# Interface edits in a nanobody against ribosomal protein bL21

The site on bacterial large ribosomal subunit protein bL21 posed a mixed chemical problem: a binder had to accommodate exposed strand backbone, acidic side chains and hydrophobic patches side by side. All structures were computed, and each effect came from comparing predicted interfaces, not from measurement.

Target: MFAIIKTGGKQYRAEAGVKLRVEKLEAEPGATVEFDALMLGGEQVVVGAPFVAGAKVVAEVVGHGKGKKVRVAKFKAKVHYRRNRGHRQPYTDILVKEIRA

Starting nanobody, numbered sequentially: QVQLQESGGGLVQPGGSLRLSCAASGFTFSDYAMSWVRQAPGEGREWVSSITSDGMIRYYADSVKGRFTIARDNVKNTLYLLMDSLKSDDTAVYYCARNAGEYFHEYDSWGQGTQVTVSS

Here is the predicted structure of the unmutated complex.
Amino acid sequence: MFAIIKTGGKQYRAEAGVKLRVEKLEAEPGATVEFDALMLGGEQVVVGAPFVAGAKVVAEVVGHGKGKKVRVAKFKAKVHYRRNRGHRQPYTDILVKEIRA
Amino acid sequence: QVQLQESGGGLVQPGGSLRLSCAASGFTFSDYAMSWVRQAPGEGREWVSSITSDGMIRYYADSVKGRFTIARDNVKNTLYLLMDSLKSDDTAVYYCARNAGEYFHEYDSWGQGTQVTVSS
């Protein structure tokens, strides 16, 4: 059985025991993250409207990192601009522990 | 003016359950991520759980995973913390907090807190 989850504007296929690399989440390594599911697949397919009622994907945050970047200049009024420039492709690795249906 | 008002605390025995509520007003509740933060006597504040503005993603500290459930009702402008299998270590004042948006564990508004006491 798998689930489709959405985070950071992107969708991911989640299965128990699988590690996913997602857009950065605001959580420390070791924290538990729980997602609603857009869809469940496997023997039967359940499509949410927009979420499958009662379905949840439970994952653990493994760690964070950054891939190769393409820097884009921009200004943010509340933060020093160099801290916010170059946040292309930060990521979080999560380990899917369980899919509850 | 942003207002957060917690309720539902009390005295409970180990293994017991409580449901905390936080009534929100003075802002568009559905635009903000929300958190529960607790403070035990003589200790600093400890992050417990957070939930995204739309409720799709929920986060839990390792110390409470599997026992606590965060939820929100964006129609009633209310944040919840369902606490099961309570332990003495869970004794604390529990605060409802509005996340500042961009930063992990950064809060711009707080409730007054509600006391949870777990004792045998």
């Amino acid at each position: 059985m798998f689930a489709i989850i959405k985070t950071g504007g992107k969708q991911y296929r989640a299965e128990a025991g699988v590690k996913l690399r997602v857009e950065k989440l605001e959580a420390e390594p070791g924290a538990t993250v729980e997602f609603d599911a857009l869809m469940l697949g496997g023997e039967q397919v359940v499509v949410g409207a927009p979420f499958v009622a009662g379905a949840k994907v439970v994952a653990e945050v493994v760690g964070h990192g950054k891939g190769k970047k393409v820097r884009v200049a921009k200004f943010k009024a509340k933060v020093h601009y160099r801290r916010n420039r170059g946040h292309r492709q930060p990521y979080t690795d999560i380990l899917v522990k369980e899919i509850r249906a | 003016q942003v207002q957060l008002q917690e309720s539902g605390g009390g005295l409970v025995q180990p293994g017991g359950s409580l449901r905390l509520s936080c009534a929100a007003s003075g802002f568009t509740f559905s635009d903000y991520a929300m958190s529960w933060v607790r403070q035990a006597p003589g200790e600093g504040r400890e992050w417990v759980s957070s939930i995204t503005s739309d409720g799709m993603i929920r986060y839990y500290a390792d110390s409470v995973k599997g026992r606590f459930t965060i939820a929100r009702d964006n129609v009633k402008n209310t944040l919840y913390l369902l606490m099961d299998s309570l332990k003495s270590d869970d004794t604390a004042v529990y605060y409802c907090a509005r996340n500042a948006g961009e930063y992990f564990h950064e809060y711009d508004s707080w409730g007054q807190g509600t006391q949870v006491t777990v004792s045998s």

The binder's Met56, Arg58 and Tyr60 made backbone hydrogen bonds with the target's Asp36, Glu34 and Thr32, aligning CDR2 along a strand, while CDR3 met an adjacent loop. Each variant was built on and compared with the reference, the best design up to that point.

## M56F/R58L/F104K

Binder Met56 lay against target Phe51, Arg58 formed salt bridges with target Glu34 and Asp36, and Phe104 covered the target loop from Glu26 to Glu28. These edits were predicted to reduce affinity sharply. No reliable pose emerged, possibly because leucine could not pair with the acids.

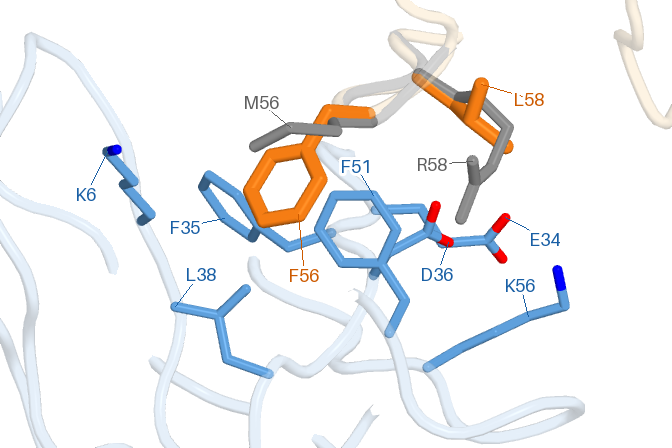
R58L/M56F overlaid on the reference pose near target Glu34, Asp36 and Phe51, with old side chains gray, new ones orange and target residues blue. Throughout, dashed lines are the polar contacts of just the one model drawn; the description keeps to bonds found in a majority of the models.

## M56A/E102D/F104Y

Binder Met56 contacted target Phe51, Glu102 grazed target Glu26, and Phe104 rested on the loop. The predicted effect on affinity was strongly beneficial, and this variant became the reference. Ala56 kept methionine's contacts, Asp102 made no steady contact, and Tyr104 hydrogen-bonded to the backbone of target Glu26 and Glu28. The added hydroxyl or the smaller residue at 56 may have helped.

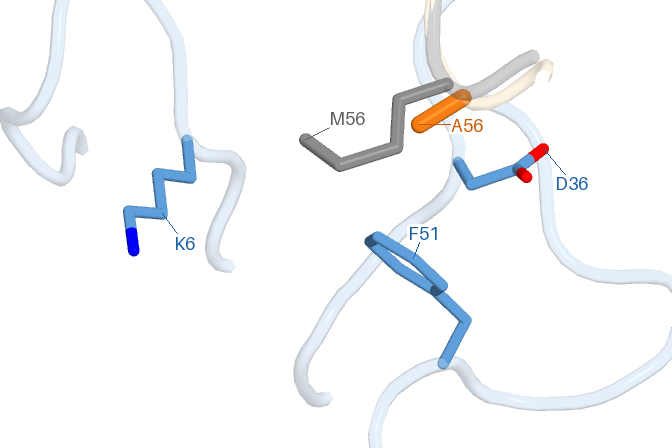
M56A beside target Lys6, Asp36 and Phe51.

## R58H/Y104K

Binder Arg58 paired with target Glu34 and Asp36, and Tyr104 bonded to the loop backbone. With these edits in place, the binder was predicted to fall far below the reference. It could not be placed confidently. Histidine, shorter and mostly neutral, probably replaced arginine poorly, although losing tyrosine may also have mattered.

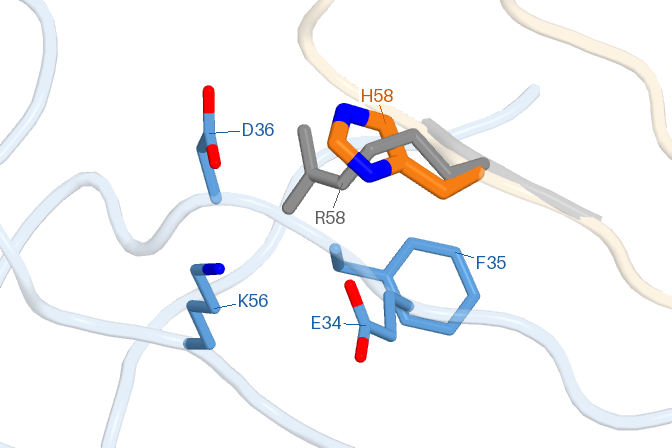
R58H overlaid on the reference pose near target Glu34 and Asp36.

## G55D/A56L

Binder Gly55 brushed target Asp36, and Ala56 sat against target Phe51. Compared with the reference, the pair was predicted to weaken binding greatly. The pose became uncertain, perhaps because Asp36 repelled the new carboxylate or leucine crowded the paired strands.

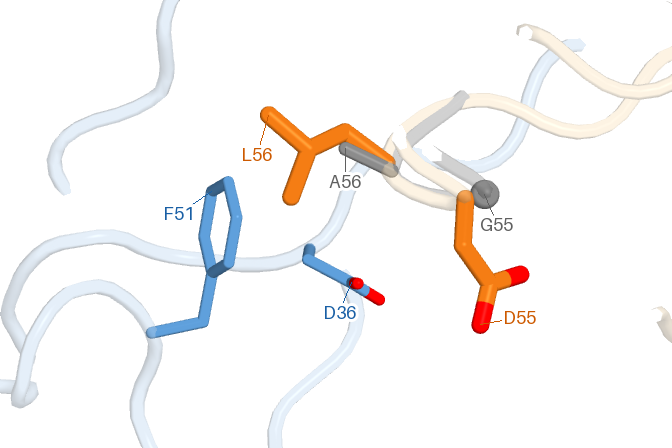
G55D/A56L overlaid on the reference pose near target Asp36 and Phe51.

## S53D/Y103G

Binder Ser53 had no stable target contact, whereas Tyr103 leaned on target Glu26. The computed effect on affinity was beneficial, and both edits were carried forward. Asp53 also lacked a steady partner, and Gly103 only skimmed Glu26. Binder Tyr104 now lay against Glu26 without its hydrogen bonds. These contacts did not explain the gain.

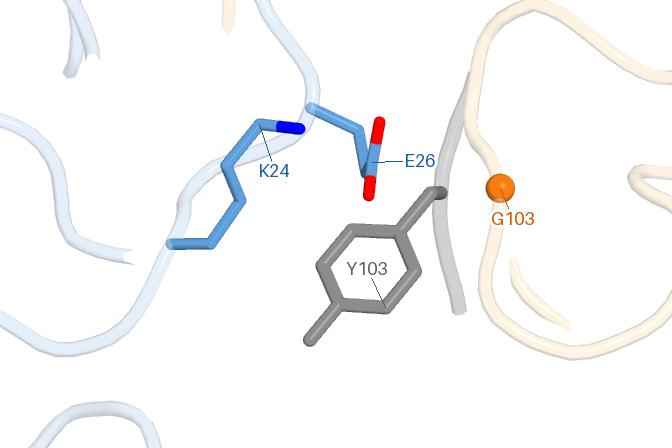
Y103G beside target Lys24 and Glu26.

## Y59H/D102G

Binder Tyr59 covered target Leu25, Ala27 and Val33, while Asp102 now grazed target Glu26. With these edits, the modelled binder substantially underperformed the reference. No dependable pose was found. The smaller, more polar histidine may have suited the hydrophobic patch poorly, or glycine may have loosened CDR3.

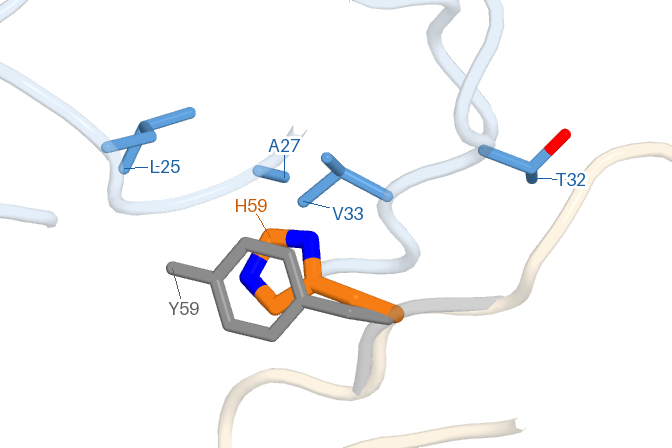
Y59H overlaid on the reference pose near target Leu25, Ala27 and Val33.

## D102I/Y104L

Binder Asp102 lightly touched target Glu26, and Tyr104 rested against it. The edits were predicted to lower affinity markedly. Ile102 remained peripheral, Leu104 contacted target Glu26 and Ala27, and binder His105 gained packing and a hydrogen bond with target Glu28. The added contacts left the loss unexplained.

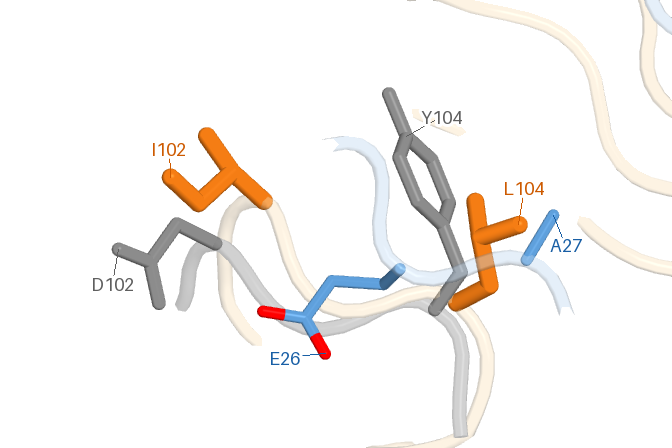
D102I/Y104L beside target Glu26 and Ala27.

## R58F/G103S

Binder Arg58 bridged target Glu34 and Asp36, and Gly103 skimmed target Glu26. The expected effect on affinity was severely detrimental. The binder had no well-defined placement, consistent with a phenyl ring supplying bulk without complementary charge, although serine's contribution was not separated.

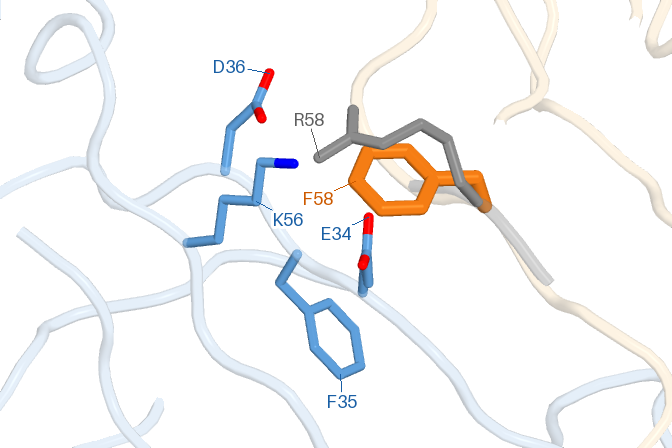
R58F overlaid on the reference pose near target Glu34 and Asp36.

## Y59H/Y104H

Binder Tyr59 occupied the hydrophobic patch, and Tyr104 adjoined target Glu26. With histidine at both positions, the binder was predicted to trail the reference by a wide margin. As in the earlier Y59H variant, the pose was unresolved, suggesting that the patch favored the larger ring.

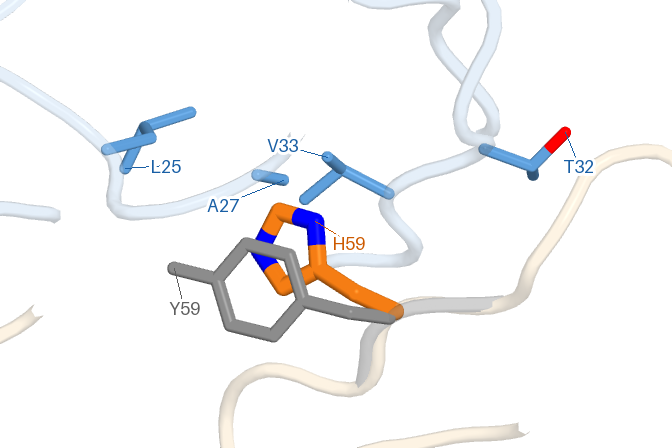
Y59H overlaid on the reference pose near target Leu25, Ala27 and Val33.

## R58K/Y59V

Binder Arg58 engaged the strand's acids, and Tyr59 met target Leu25, Ala27 and Val33. Relative to the reference, these edits were predicted to cut affinity steeply. No trustworthy pose remained. Lysine kept the charge and valine was hydrophobic, so reach and shape probably mattered at one or both positions.

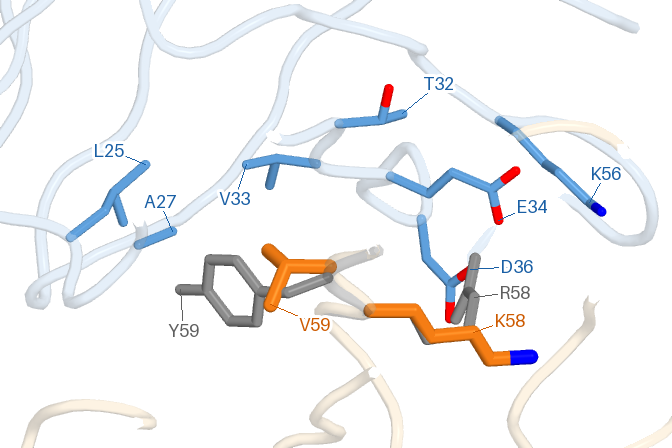
R58K/Y59V overlaid on the reference pose near target Leu25, Val33, Glu34 and Asp36.

## G103R/Y104R

Binder Gly103 and Tyr104 both bordered target Glu26, the glycine only marginally. The modelled effect on affinity was strongly detrimental. Arg103 hardly reached Glu26, while Arg104 bonded to its backbone and lay against it and target Ala27. Neither formed a salt bridge, so the added charge may have gone uncompensated.

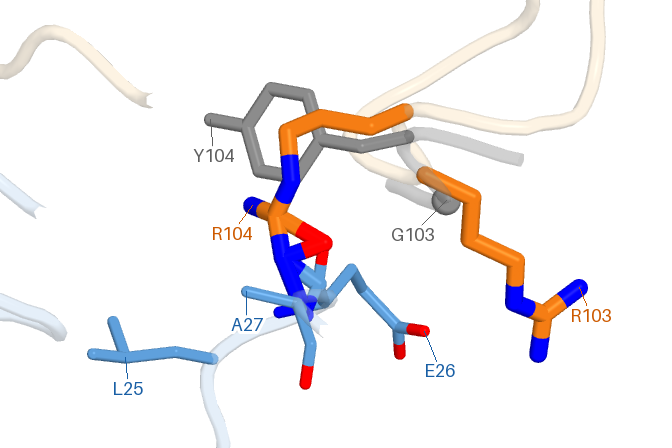
G103R/Y104R beside target Leu25, Glu26 and Ala27.

## G55N/A56R/R58A

Binder Gly55 grazed target Asp36, Ala56 met target Phe51, and Arg58 supplied the salt bridges. With these edits in place, the binder was expected to perform far worse than the reference. Its placement was unreliable, suggesting that arginine at 56 could not stand in for arginine at 58.

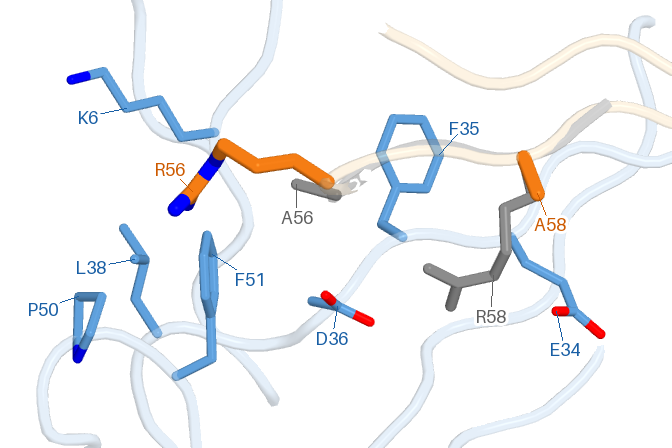
A56R/R58A overlaid on the reference pose near target Glu34, Asp36 and Phe51.

## A56M/G101K

Binder Ala56 contacted target Asp36 and Phe51, while Gly101 had no steady partner. The pair was predicted to reduce affinity. Met56 reproduced alanine's contacts, Lys101 found no lasting contact, and binder His105 settled against target Glu28. The loss fitted a preference for a small residue at 56, but lysine could also have caused it.

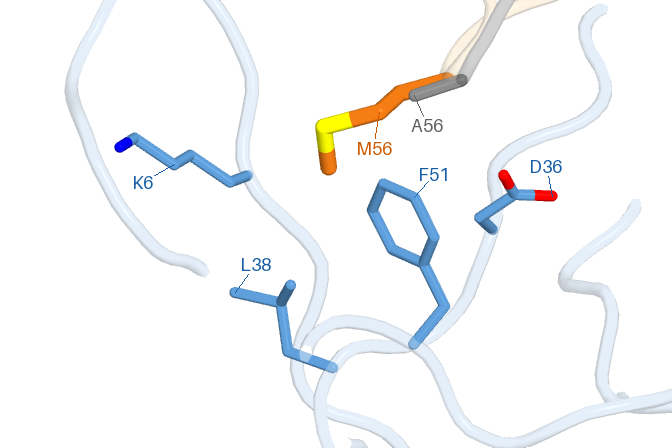
A56M beside target Asp36, Leu38 and Phe51.

## I57M/Y104K

Binder Ile57 nestled against target Thr7 and Phe35, and Tyr104 against target Glu26. The predicted effect on affinity was detrimental. Met57 kept the same partners, but Lys104 scarcely reached Glu26, so lost packing may have contributed. Because the pose survived Y104K here, its earlier loss with R58H/Y104K pointed toward position 58.

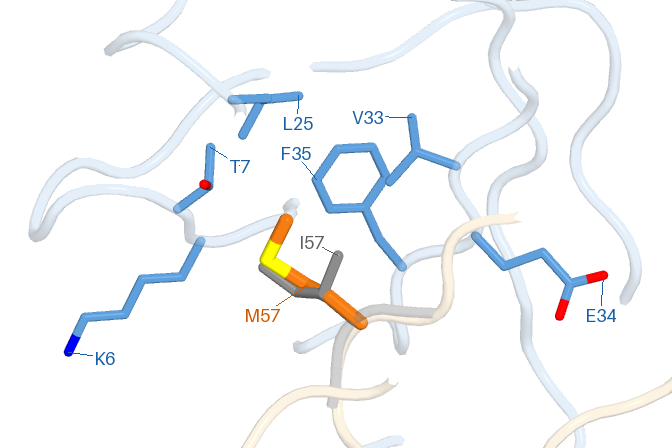
I57M beside target Thr7 and Phe35.

## G55S/Y104F

Binder Gly55 brushed target Asp36, and Tyr104 lay on target Glu26. With these edits, the binder was predicted to underperform the reference. Ser55 still only grazed Asp36, and Phe104 contacted target Glu26 and Ala27. The contacts offered no clear cause, though glycine's flexibility or tyrosine's hydroxyl may have mattered.

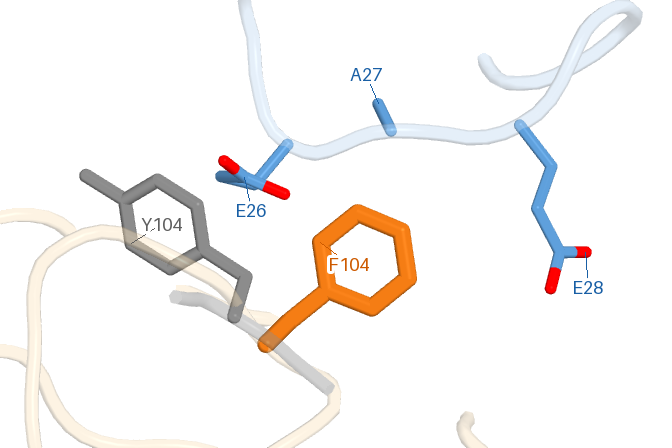
Y104F beside target Glu26, Ala27 and Glu28.

## G103Y/Y104F

Binder Gly103 skimmed target Glu26, which Tyr104 contacted more fully. Restoring the starting residues was predicted to lower affinity. Both rings rested on Glu26, and Phe104 also reached target Ala27. Extra packing on this loop was apparently not enough to improve the design.

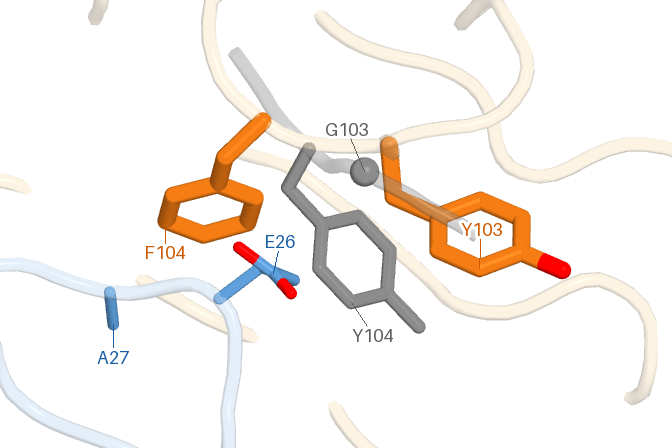
G103Y/Y104F beside target Glu26 and Ala27.

## S53D/M56A/E102D/Y103G/F104Y

The best design overall combined M56A/E102D/F104Y with S53D/Y103G. It was predicted to bind far better than the starting nanobody, with moderate confidence in its interface.

Final sequence: QVQLQESGGGLVQPGGSLRLSCAASGFTFSDYAMSWVRQAPGEGREWVSSITDDGAIRYYADSVKGRFTIARDNVKNTLYLLMDSLKSDDTAVYYCARNAGDGYHEYDSWGQGTQVTVSS

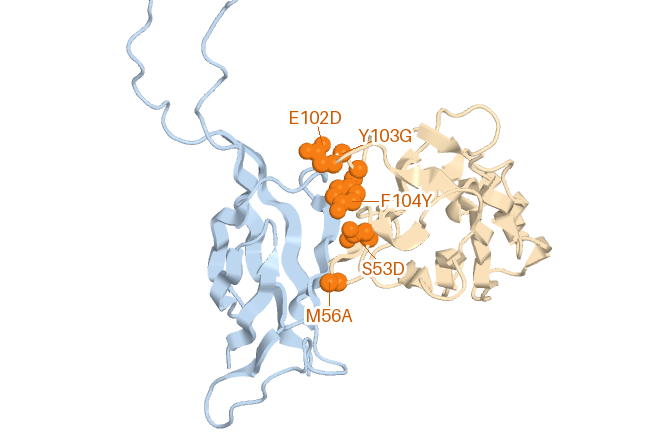
The final complex, with the target pale blue, the binder pale orange and side chains that differ from the start as orange spheres.

The predictions favored an interface carried by CDR2 and the adjoining framework, with binder positions 56, 58 and 60 pairing with the target's backbone. The preferred side chains were a small one at 56 beside target Phe51, isoleucine at 57 against target Thr7 and Phe35, arginine at 58 for target Glu34 and Asp36, and tyrosine at 59 over target Leu25, Ala27 and Val33. Framework Trp47 and Lys65 added contacts with target Ala31 and Thr32. In CDR3, the predictions favored tyrosine at 104 against target Glu26, next to glycine at 103.

They disfavored replacing binder Arg58, Tyr59 or Tyr104, enlarging positions 55 and 56, and adding positive charge to CDR3 despite the acidic loop opposite. Because every variant combined edits, each single-position preference remained an inference.